The starting design is a 90-residue minibinder that lays its third and fourth helices against the sugar-specific transcriptional regulator TrmB from Lactobacillaceae. Every structure and outcome described here is computed rather than measured.

Target sequence: MTEVRMTEVRHQEQLTGIEKRVYESLPIGAANAIKVKDLALQLHVPWRRLYTILHALASRGYLVGSSRTKRGGVFKIQTSSEYWYNVRMLEKNANSYRERANGLRQHERRFE

Starting design: GLSADEILALLDGLTVASARRIARTVREDPSFTVRQLRRMADRLMDRRIQIEDELYEHPDGEGADELYDAFAAGYPLLDVILEAIERAEQ

Predicted starting complex, target first:
């Protein structure tokens, strides 16, 4: 019973005090999204630190969604459409960065 | 009703009106295949990303309010398509 019980399940680990406050303060659903700077003011946390916390929560599998429109911001993902859209948006952005890096690597020999 | 190809064409231009028309068609027509519905979902998500990029670059540009409304209408439309995929896969 030891190895299975000792295996760490990443997103089921207890949140830290500030991480818990951040996640619990996210509005539910894209329609209720809040700007990161506004949430940072509400929580009395520097907005750059809040951004790092939100990134860490998402990377651990918490349902943190985002939109960068003027009416957008961050929110708890509620629906399948919010989930799949956010995944696709993130994958598209990651792919764009990968393509730029691949393009630069064509010149790798020049800078050996 | 609308064919799969007509829906894909409407998704390239997405409005509140076209979103509602597509949603009704997908709800009422069980003949769309999983493959067709997946193409619709992918096209819709890609169009919504395009709209989001436009609104980011030009948040107060000409027609921005209509684009915000179309973007928002894309969420319930995507829910309809995803639900249709689930039913078709059963």
């Amino acid at each position: 019973m030891t190895e299975v019980r000792m295996t760490e399940v990443r997103h089921q680990e207890q949140l830290t005090g500030i991480e818990k406050r951040v996640y619990e303060s996210l509005p539910i659903g894209a329609a209720n999204a809040i700007k990161v700077k506004d949430l940072a003011l509400q929580l009395h946390v520097p907005w750059r630190r809040l951004y790092t916390i939100l990134h860490a929560l998402a990377s651990r599998g918490y349902l943190v969604g985002s939109s960068r429109t003027k009416r957008g911001g961050v929110f708890k993902i509620q629906t399948s459409s919010e989930y799949w859209y956010n995944v696709r948006m993130l994958e598209k952005n990651a792919n764009s960065y990968r393509e730029r890096a691949n393009g630069l690597r064509q010149h790798e020999r020049r800078f050996e | 009703g609308l064919s799969a190809d007509e829906i894909l064409a409407l998704l390239d231009g997405l409005t509140v009106a076209s979103a509602r028309r597509i949603a009704r068609t997908v709800r009422e027509d069980p003949s769309f295949t999983v493959r067709q519905l997946r193409r619709m979902a992918d096209r819709l998500m890609d169009r919504r990303i395009q709209i989001e990029d436009e609104l980011y670059e030009h948040p107060d540009g000409e027609g921005a309010d209509e684009l915000y409304d179309a973007f928002a209408a894309g969420y319930p439309l995507l829910d309809v398509i995803l639900e249709a995929i689930e039913r078709a896969e059963q």

The binder covers two neighbouring patches of the target: a helix bearing Ser81, Trp84, Tyr85 and Arg88, and a positively charged loop running from Arg68 to Arg71. The binder's Met45, Ile49, Phe71, Tyr75 and Leu82 rest on that helix, its Glu52 reaches between the patches, and several of its aspartates pair with the target's basic side chains. This design is the first running best, and each variant is made from the running best of the moment.

## Tyr56Phe

Does Tyr56Phe render the binder less effective at binding the target?

Result: No, it is predicted to be about equally effective. Either ring on helix 3 lies against the target's Arg68, so the tyrosine hydroxyl appears dispensable. The running best keeps Tyr56.

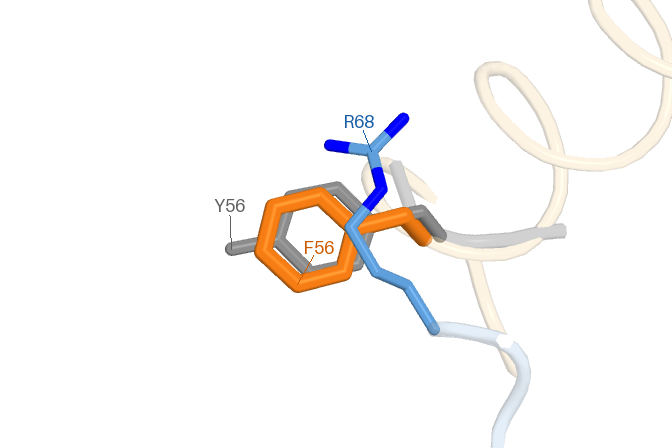
Tyr56Phe beside the target's Arg68, with the old side chain in gray, the new one in orange and the target in blue. Each close-up shows one of several predicted models, with close polar atoms joined by dashes; some don't hold up in repeat predictions, and the text doesn't count them.

## Asp42Asn

Is binding to the target preserved in the Asp42Asn variant?

Result: Yes, predicted binding is essentially preserved. Asp42, on helix 3, forms a salt bridge with the target's Arg88. Asparagine stays against that arginine and hydrogen bonds to it, suggesting that a negative charge is optional here. The substitution is not kept.

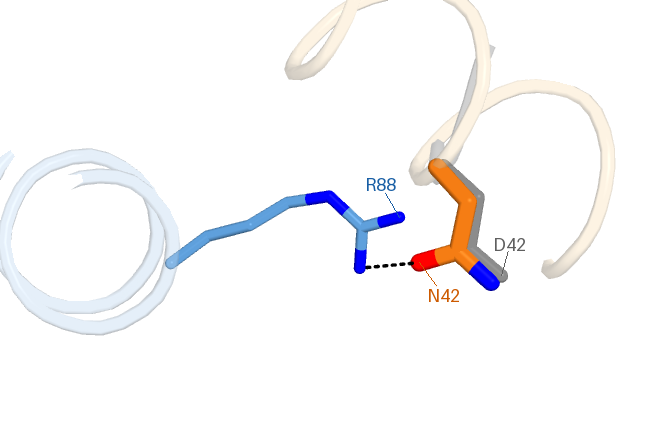
Asp42Asn next to the target's Arg88.

## Glu52Gln

Claim: the Glu52Gln variant and the running best bind the target about equally. True or false?

Result: False; the variant is predicted to bind far worse. Glu52 hydrogen bonds to the target's Ser67, Tyr85 and Arg68 backbone, and rests against Thr69. With glutamine, the binder cannot be placed reliably. Glutamine is similar in size but loses the charge and trades an acceptor oxygen for a donor group, which probably disrupts this network. Glu52 stays.

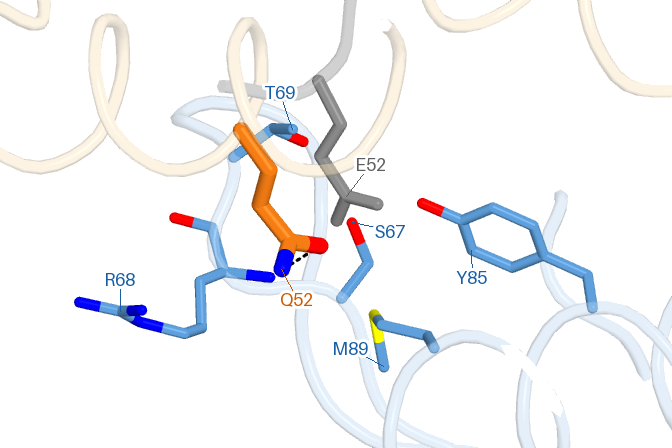
Glu52Gln among the target's Ser67, Arg68, Thr69, Tyr85 and Met89.

## Asp42Leu and Glu86Lys

Compared with the running best, does the variant with Asp42Leu and Glu86Lys have improved binding?

Result: Yes, predicted binding improves. Leu42 gives up the salt bridge but still lies along the target's Arg88, whose hydrocarbon stem can suit a nonpolar neighbour. Binder position 86, on helix 4, has no consistent contact before or after. Neither substitution is tested alone, so neither can claim the gain. Both enter the new running best.

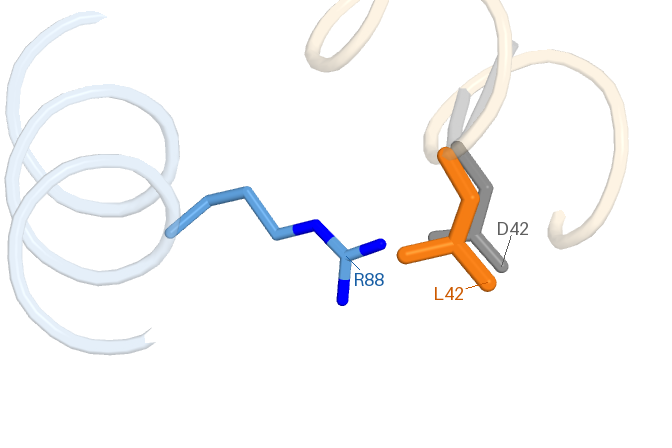
Asp42Leu beside the target's Arg88.

## Asp60Leu

May I ask whether Asp60Leu is bad news for binding?

Result: Yes, it is bad news for predicted binding. Asp60, in the loop between helices 3 and 4, forms a salt bridge with the target's Lys70, whereas leucine finds no lasting partner. Losing that charge pair is the likely cost, and Asp60 is retained.

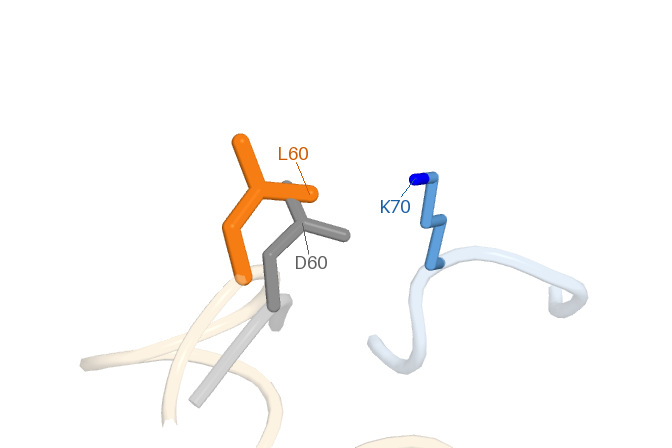
Asp60Leu near the target's Lys70.

## Leu42Glu and Met45Leu

Do Leu42Glu and Met45Leu together make this a weaker binder?

Result: Yes, far weaker in the prediction. In the running best, Leu42 touches the target's Arg88, and Met45, a turn along helix 3, nestles against Trp84, Tyr85 and Arg88. The variant yields no trustworthy arrangement. Since the starting design accommodates an acid at 42, one suspects that branched leucine fits poorly in place of flexible methionine, but the effects cannot be separated. Both substitutions are dropped.

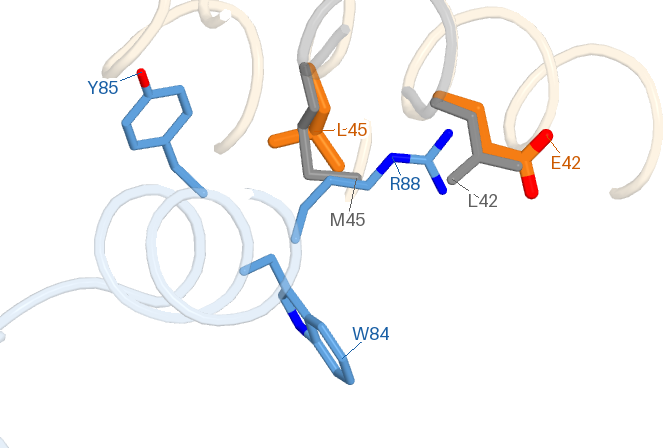
Leu42Glu and Met45Leu with the target's Trp84, Tyr85 and Arg88.

## Phe71His

Does Phe71His leave the binder less effective?

Result: No, it is modelled as about equally effective. Phe71, on helix 4, leans on the target's Tyr85, while histidine only grazes Ser67, Thr69 and Tyr85. Nearby hydrogen bonds rearrange, and the binder's Tyr75 gains contact with Tyr85, which may compensate. Phe71 remains.

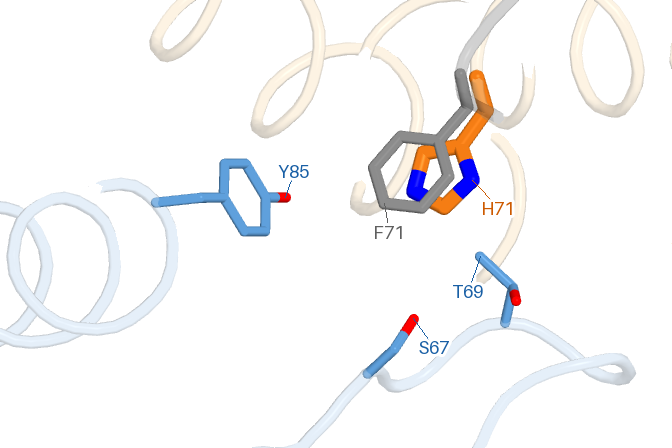
Phe71His facing the target's Ser67, Thr69 and Tyr85.

## Asp53Trp and Tyr56Gly

Is binding preserved in the variant carrying Asp53Trp and Tyr56Gly?

Result: No, predicted binding is greatly reduced. Both original residues engage the target's Arg68, Asp53 through a salt bridge and Tyr56 by lying against it. The variant has no dependable placement. The lost charge, the bulk of tryptophan, the missing ring at 56 or glycine's tendency to loosen a helix could each contribute. Neither substitution is kept.

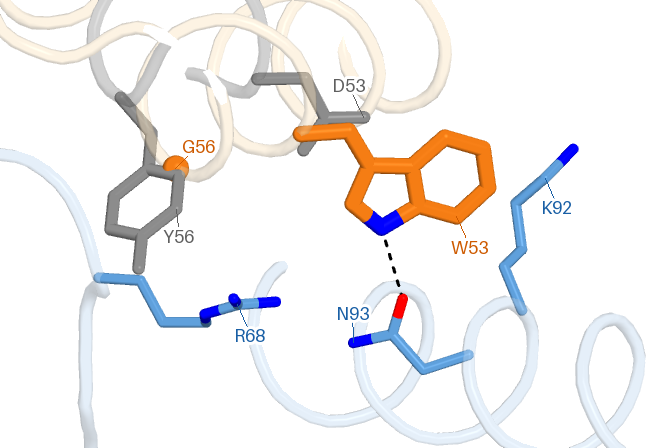
Asp53Trp and Tyr56Gly with the target's Arg68, Lys92 and Asn93.

## Asp79Ser and Leu82Ser

Claim: the variant with Asp79Ser and Leu82Ser binds about as well as the running best. True or false?

Result: False; it is predicted to bind much worse. On helix 4, Asp79 hydrogen bonds to the side chain and backbone of the target's Ser81, while Leu82 covers Ser80 and Trp84. With two serines, the binder's position becomes uncertain. Serine may be too small for either job, though the blame cannot be divided. The running best is unchanged.

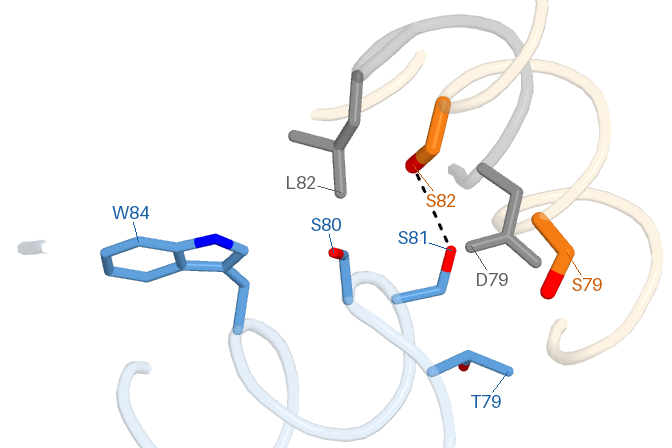
Asp79Ser and Leu82Ser opposite the target's Thr79, Ser80, Ser81 and Trp84.

## Leu42Tyr and Ile49Leu

Could you tell me whether the variant with Leu42Tyr and Ile49Leu improves on the running best?

Result: No, computed binding declines. Leu42 meets the target's Arg88, and Ile49 sits among Tyr85, Arg88, Met89 and Lys92. No reliable complex emerges for the variant. That site may prefer isoleucine's branching, or tyrosine may crowd Arg88. Both substitutions are set aside.

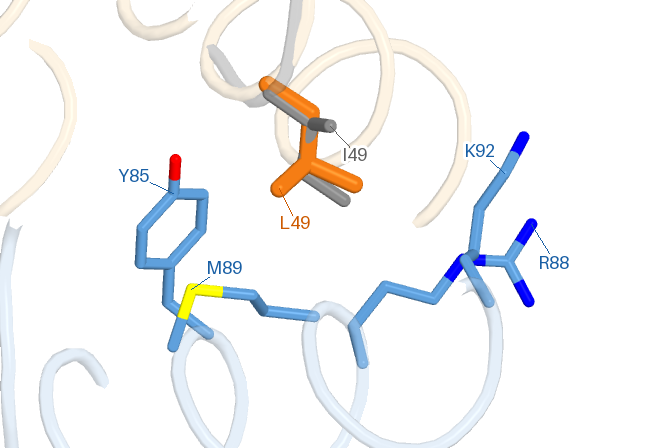
Ile49Leu among the target's Tyr85, Arg88, Met89 and Lys92.

## Pro59Gln

Is Pro59Gln bad news for binding?

Result: Yes, predicted binding suffers. Proline and glutamine at this loop position both merely brush the target's Lys70, so the contacts do not explain the decline. Perhaps proline's rigidity helps to position the binder's neighbouring Asp60. Pro59 stays.

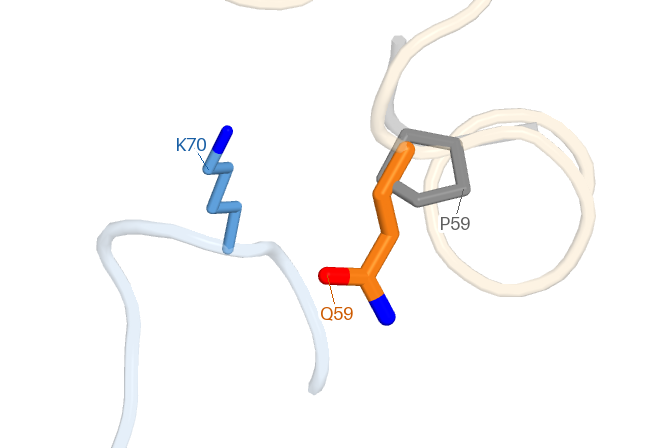
Pro59Gln near the target's Lys70.

## Asp65Thr

Does Asp65Thr make this a weaker binder?

Result: No, predicted binding is about unchanged. Although Asp65, on helix 4, pairs with the target's Arg71 in the starting design, in the running best it only skims Lys70. Threonine holds no regular contact, but there seems to be little to lose. Asp65 is retained.

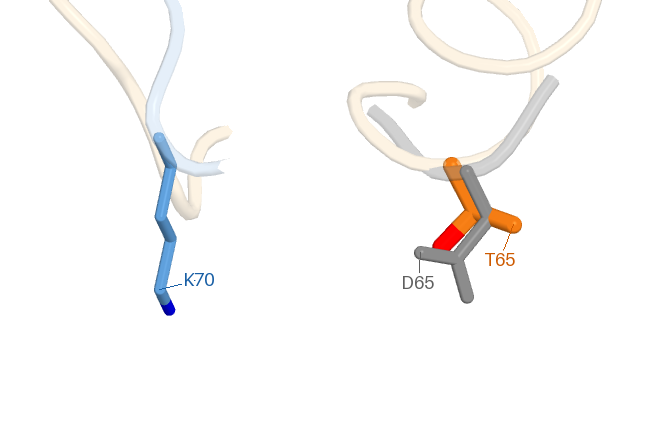
Asp65Thr with the target's Lys70.

## Asp46Thr

Does Asp46Thr render the binder less effective?

Result: Yes, it is predicted to be far less effective. Asp46, on helix 3, forms salt bridges with the target's Arg88 and Lys92, and the threonine variant cannot be positioned with confidence. A neutral side chain cannot balance those charges, which suggests that this acid matters much more than the original one at 42. Asp46 stays.

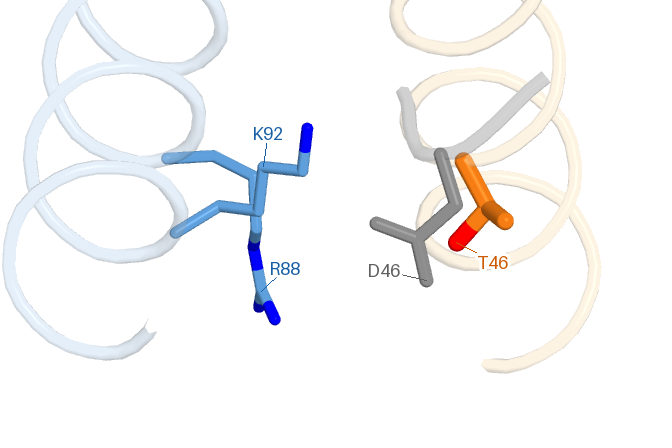
Asp46Thr beside the target's Arg88 and Lys92.

## Arg48Met

Is binding preserved in the Arg48Met variant?

Result: Preserved and greatly improved, according to the prediction. Arg48, on helix 3, lies against the target's Tyr85 and hydrogen bonds to it through its own backbone. Methionine keeps the packing without that bond, while the binder's Tyr75 settles onto Tyr85 and its Asp79 onto the target's Ser81. A nonpolar side chain plausibly suits the aromatic ring, and shedding a positive charge may help near this basic surface. This variant becomes the running best.

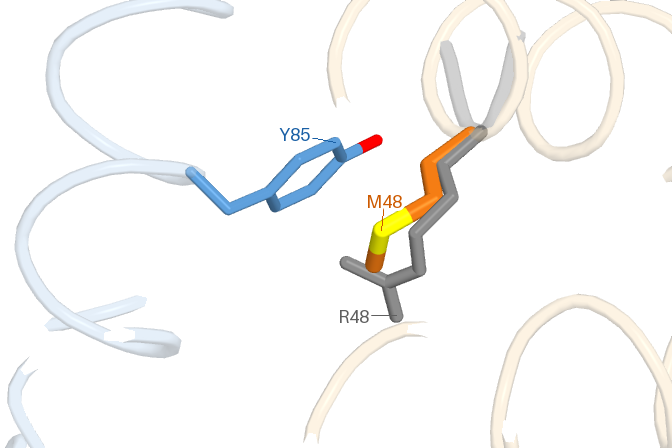
Arg48Met against the target's Tyr85.

## Tyr56Gln

Claim: the Tyr56Gln variant and the running best bind about equally. True or false?

Result: True, they are predicted to bind about equally. Glutamine stays against the target's Arg68 and adds hydrogen bonds to its side chain and backbone. The binder's Glu52 gains a salt bridge to Arg68 and shifts its packing from the target's Ser67 to Tyr85. New polar contacts may only repay the cost of displacing water. Tyr56 remains.

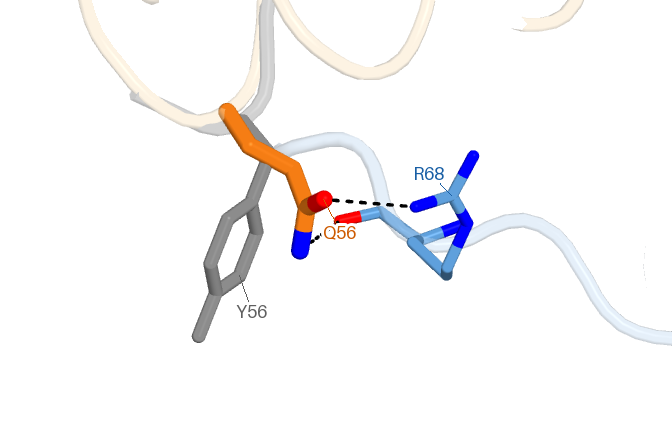
Tyr56Gln alongside the target's Arg68.

## Tyr68Glu

Compared with the running best, does the Tyr68Glu variant have improved binding?

Result: Yes, modelled binding improves. The binder's Tyr68, on helix 4, simply rests on the target's Arg71. Glutamate keeps that contact and hydrogen bonds to Thr69 and the backbone of Lys70 and Arg71. The binder's Phe71 also gains contact with the target's Ser67 and Thr69, though Glu52 loses its hydrogen bond to Ser67. A carboxylate probably suits this loop's backbone NH groups and positive charge. The substitution joins the running best.

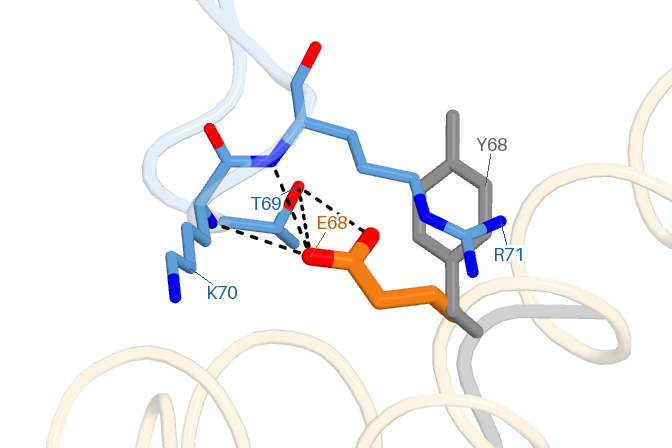
Tyr68Glu at the target's Thr69, Lys70 and Arg71.

## Tyr75Phe

Would you say that Tyr75Phe is bad news for binding?

Result: No, the prediction is neither good nor bad. Phenylalanine on helix 4 loses touch with the target's Ala30 but still meets Ser81, Glu82 and Tyr85, and its backbone still hydrogen bonds to Ser81. The hydroxyl therefore seems to add little. Tyr75 stays.

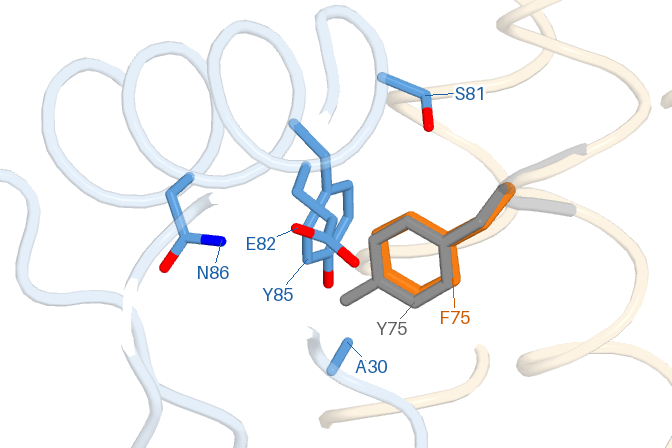
Tyr75Phe among the target's Ala30, Ser81, Glu82, Tyr85 and Asn86.

## Asp79Lys

Does Asp79Lys make this a weaker binder?

Result: Yes, it is predicted to be weaker. Asp79 hydrogen bonds to the side chain and backbone of the target's Ser81, whereas lysine hardly reaches that residue. Ser81 lies near the start of a helix, where free backbone NH groups generally welcome an acid, and lysine cannot accept their hydrogen bonds. That likely explains the loss and is consistent with the earlier double serine variant. Asp79 is retained.

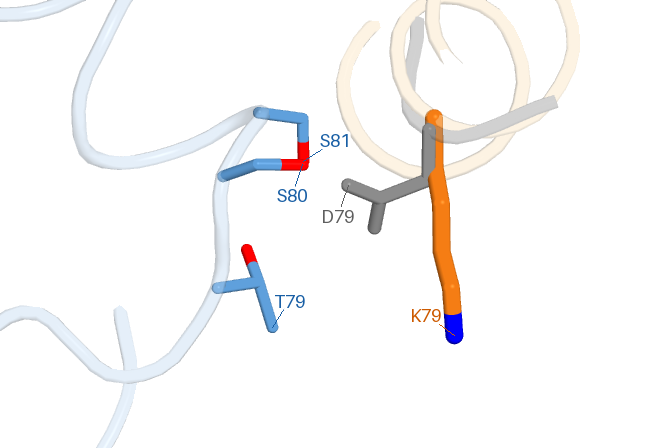
Asp79Lys opposite the target's Thr79, Ser80 and Ser81.

## What this target wants

The best design overall carries Asp42Leu, Arg48Met, Tyr68Glu and Glu86Lys. It is predicted to bind far better than the starting design, with a confidently modelled interface.

Final design: GLSADEILALLDGLTVASARRIARTVREDPSFTVRQLRRMALRLMDRMIQIEDELYEHPDGEGADELEDAFAAGYPLLDVILEAIKRAEQ

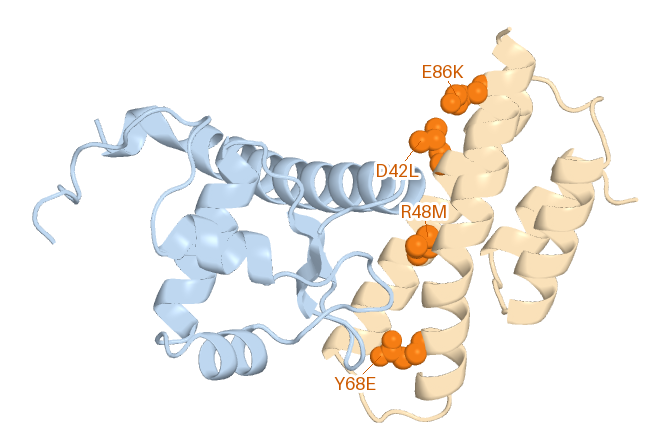
The final complex, with the target in pale blue, the binder in pale orange and the side chains that differ from the start as orange spheres.

The predictions favor a nonpolar centre on the binder, laid over the target's Trp84 and Tyr85. Methionine at 48 is the clearest case. Met45, Ile49 and Leu82 also look worth keeping, although their evidence comes from paired substitutions.

Around that centre, they favor binder acids with specific target partners: Asp46 at Arg88, Glu52 between Tyr85 and the Arg68 backbone, Asp60 at Lys70, Glu68 along the loop from Thr69 to Arg71, and Asp79 at Ser81. Other binder positions allow more freedom, with asparagine or leucine accepted at 42, phenylalanine or glutamine at 56, threonine at 65, histidine at 71 and phenylalanine at 75.

They argue against neutralizing or reversing the well-placed acids, even with a change as modest as glutamate to glutamine, and against replacing Pro59 with glutamine or combining tryptophan at 53 with glycine at 56.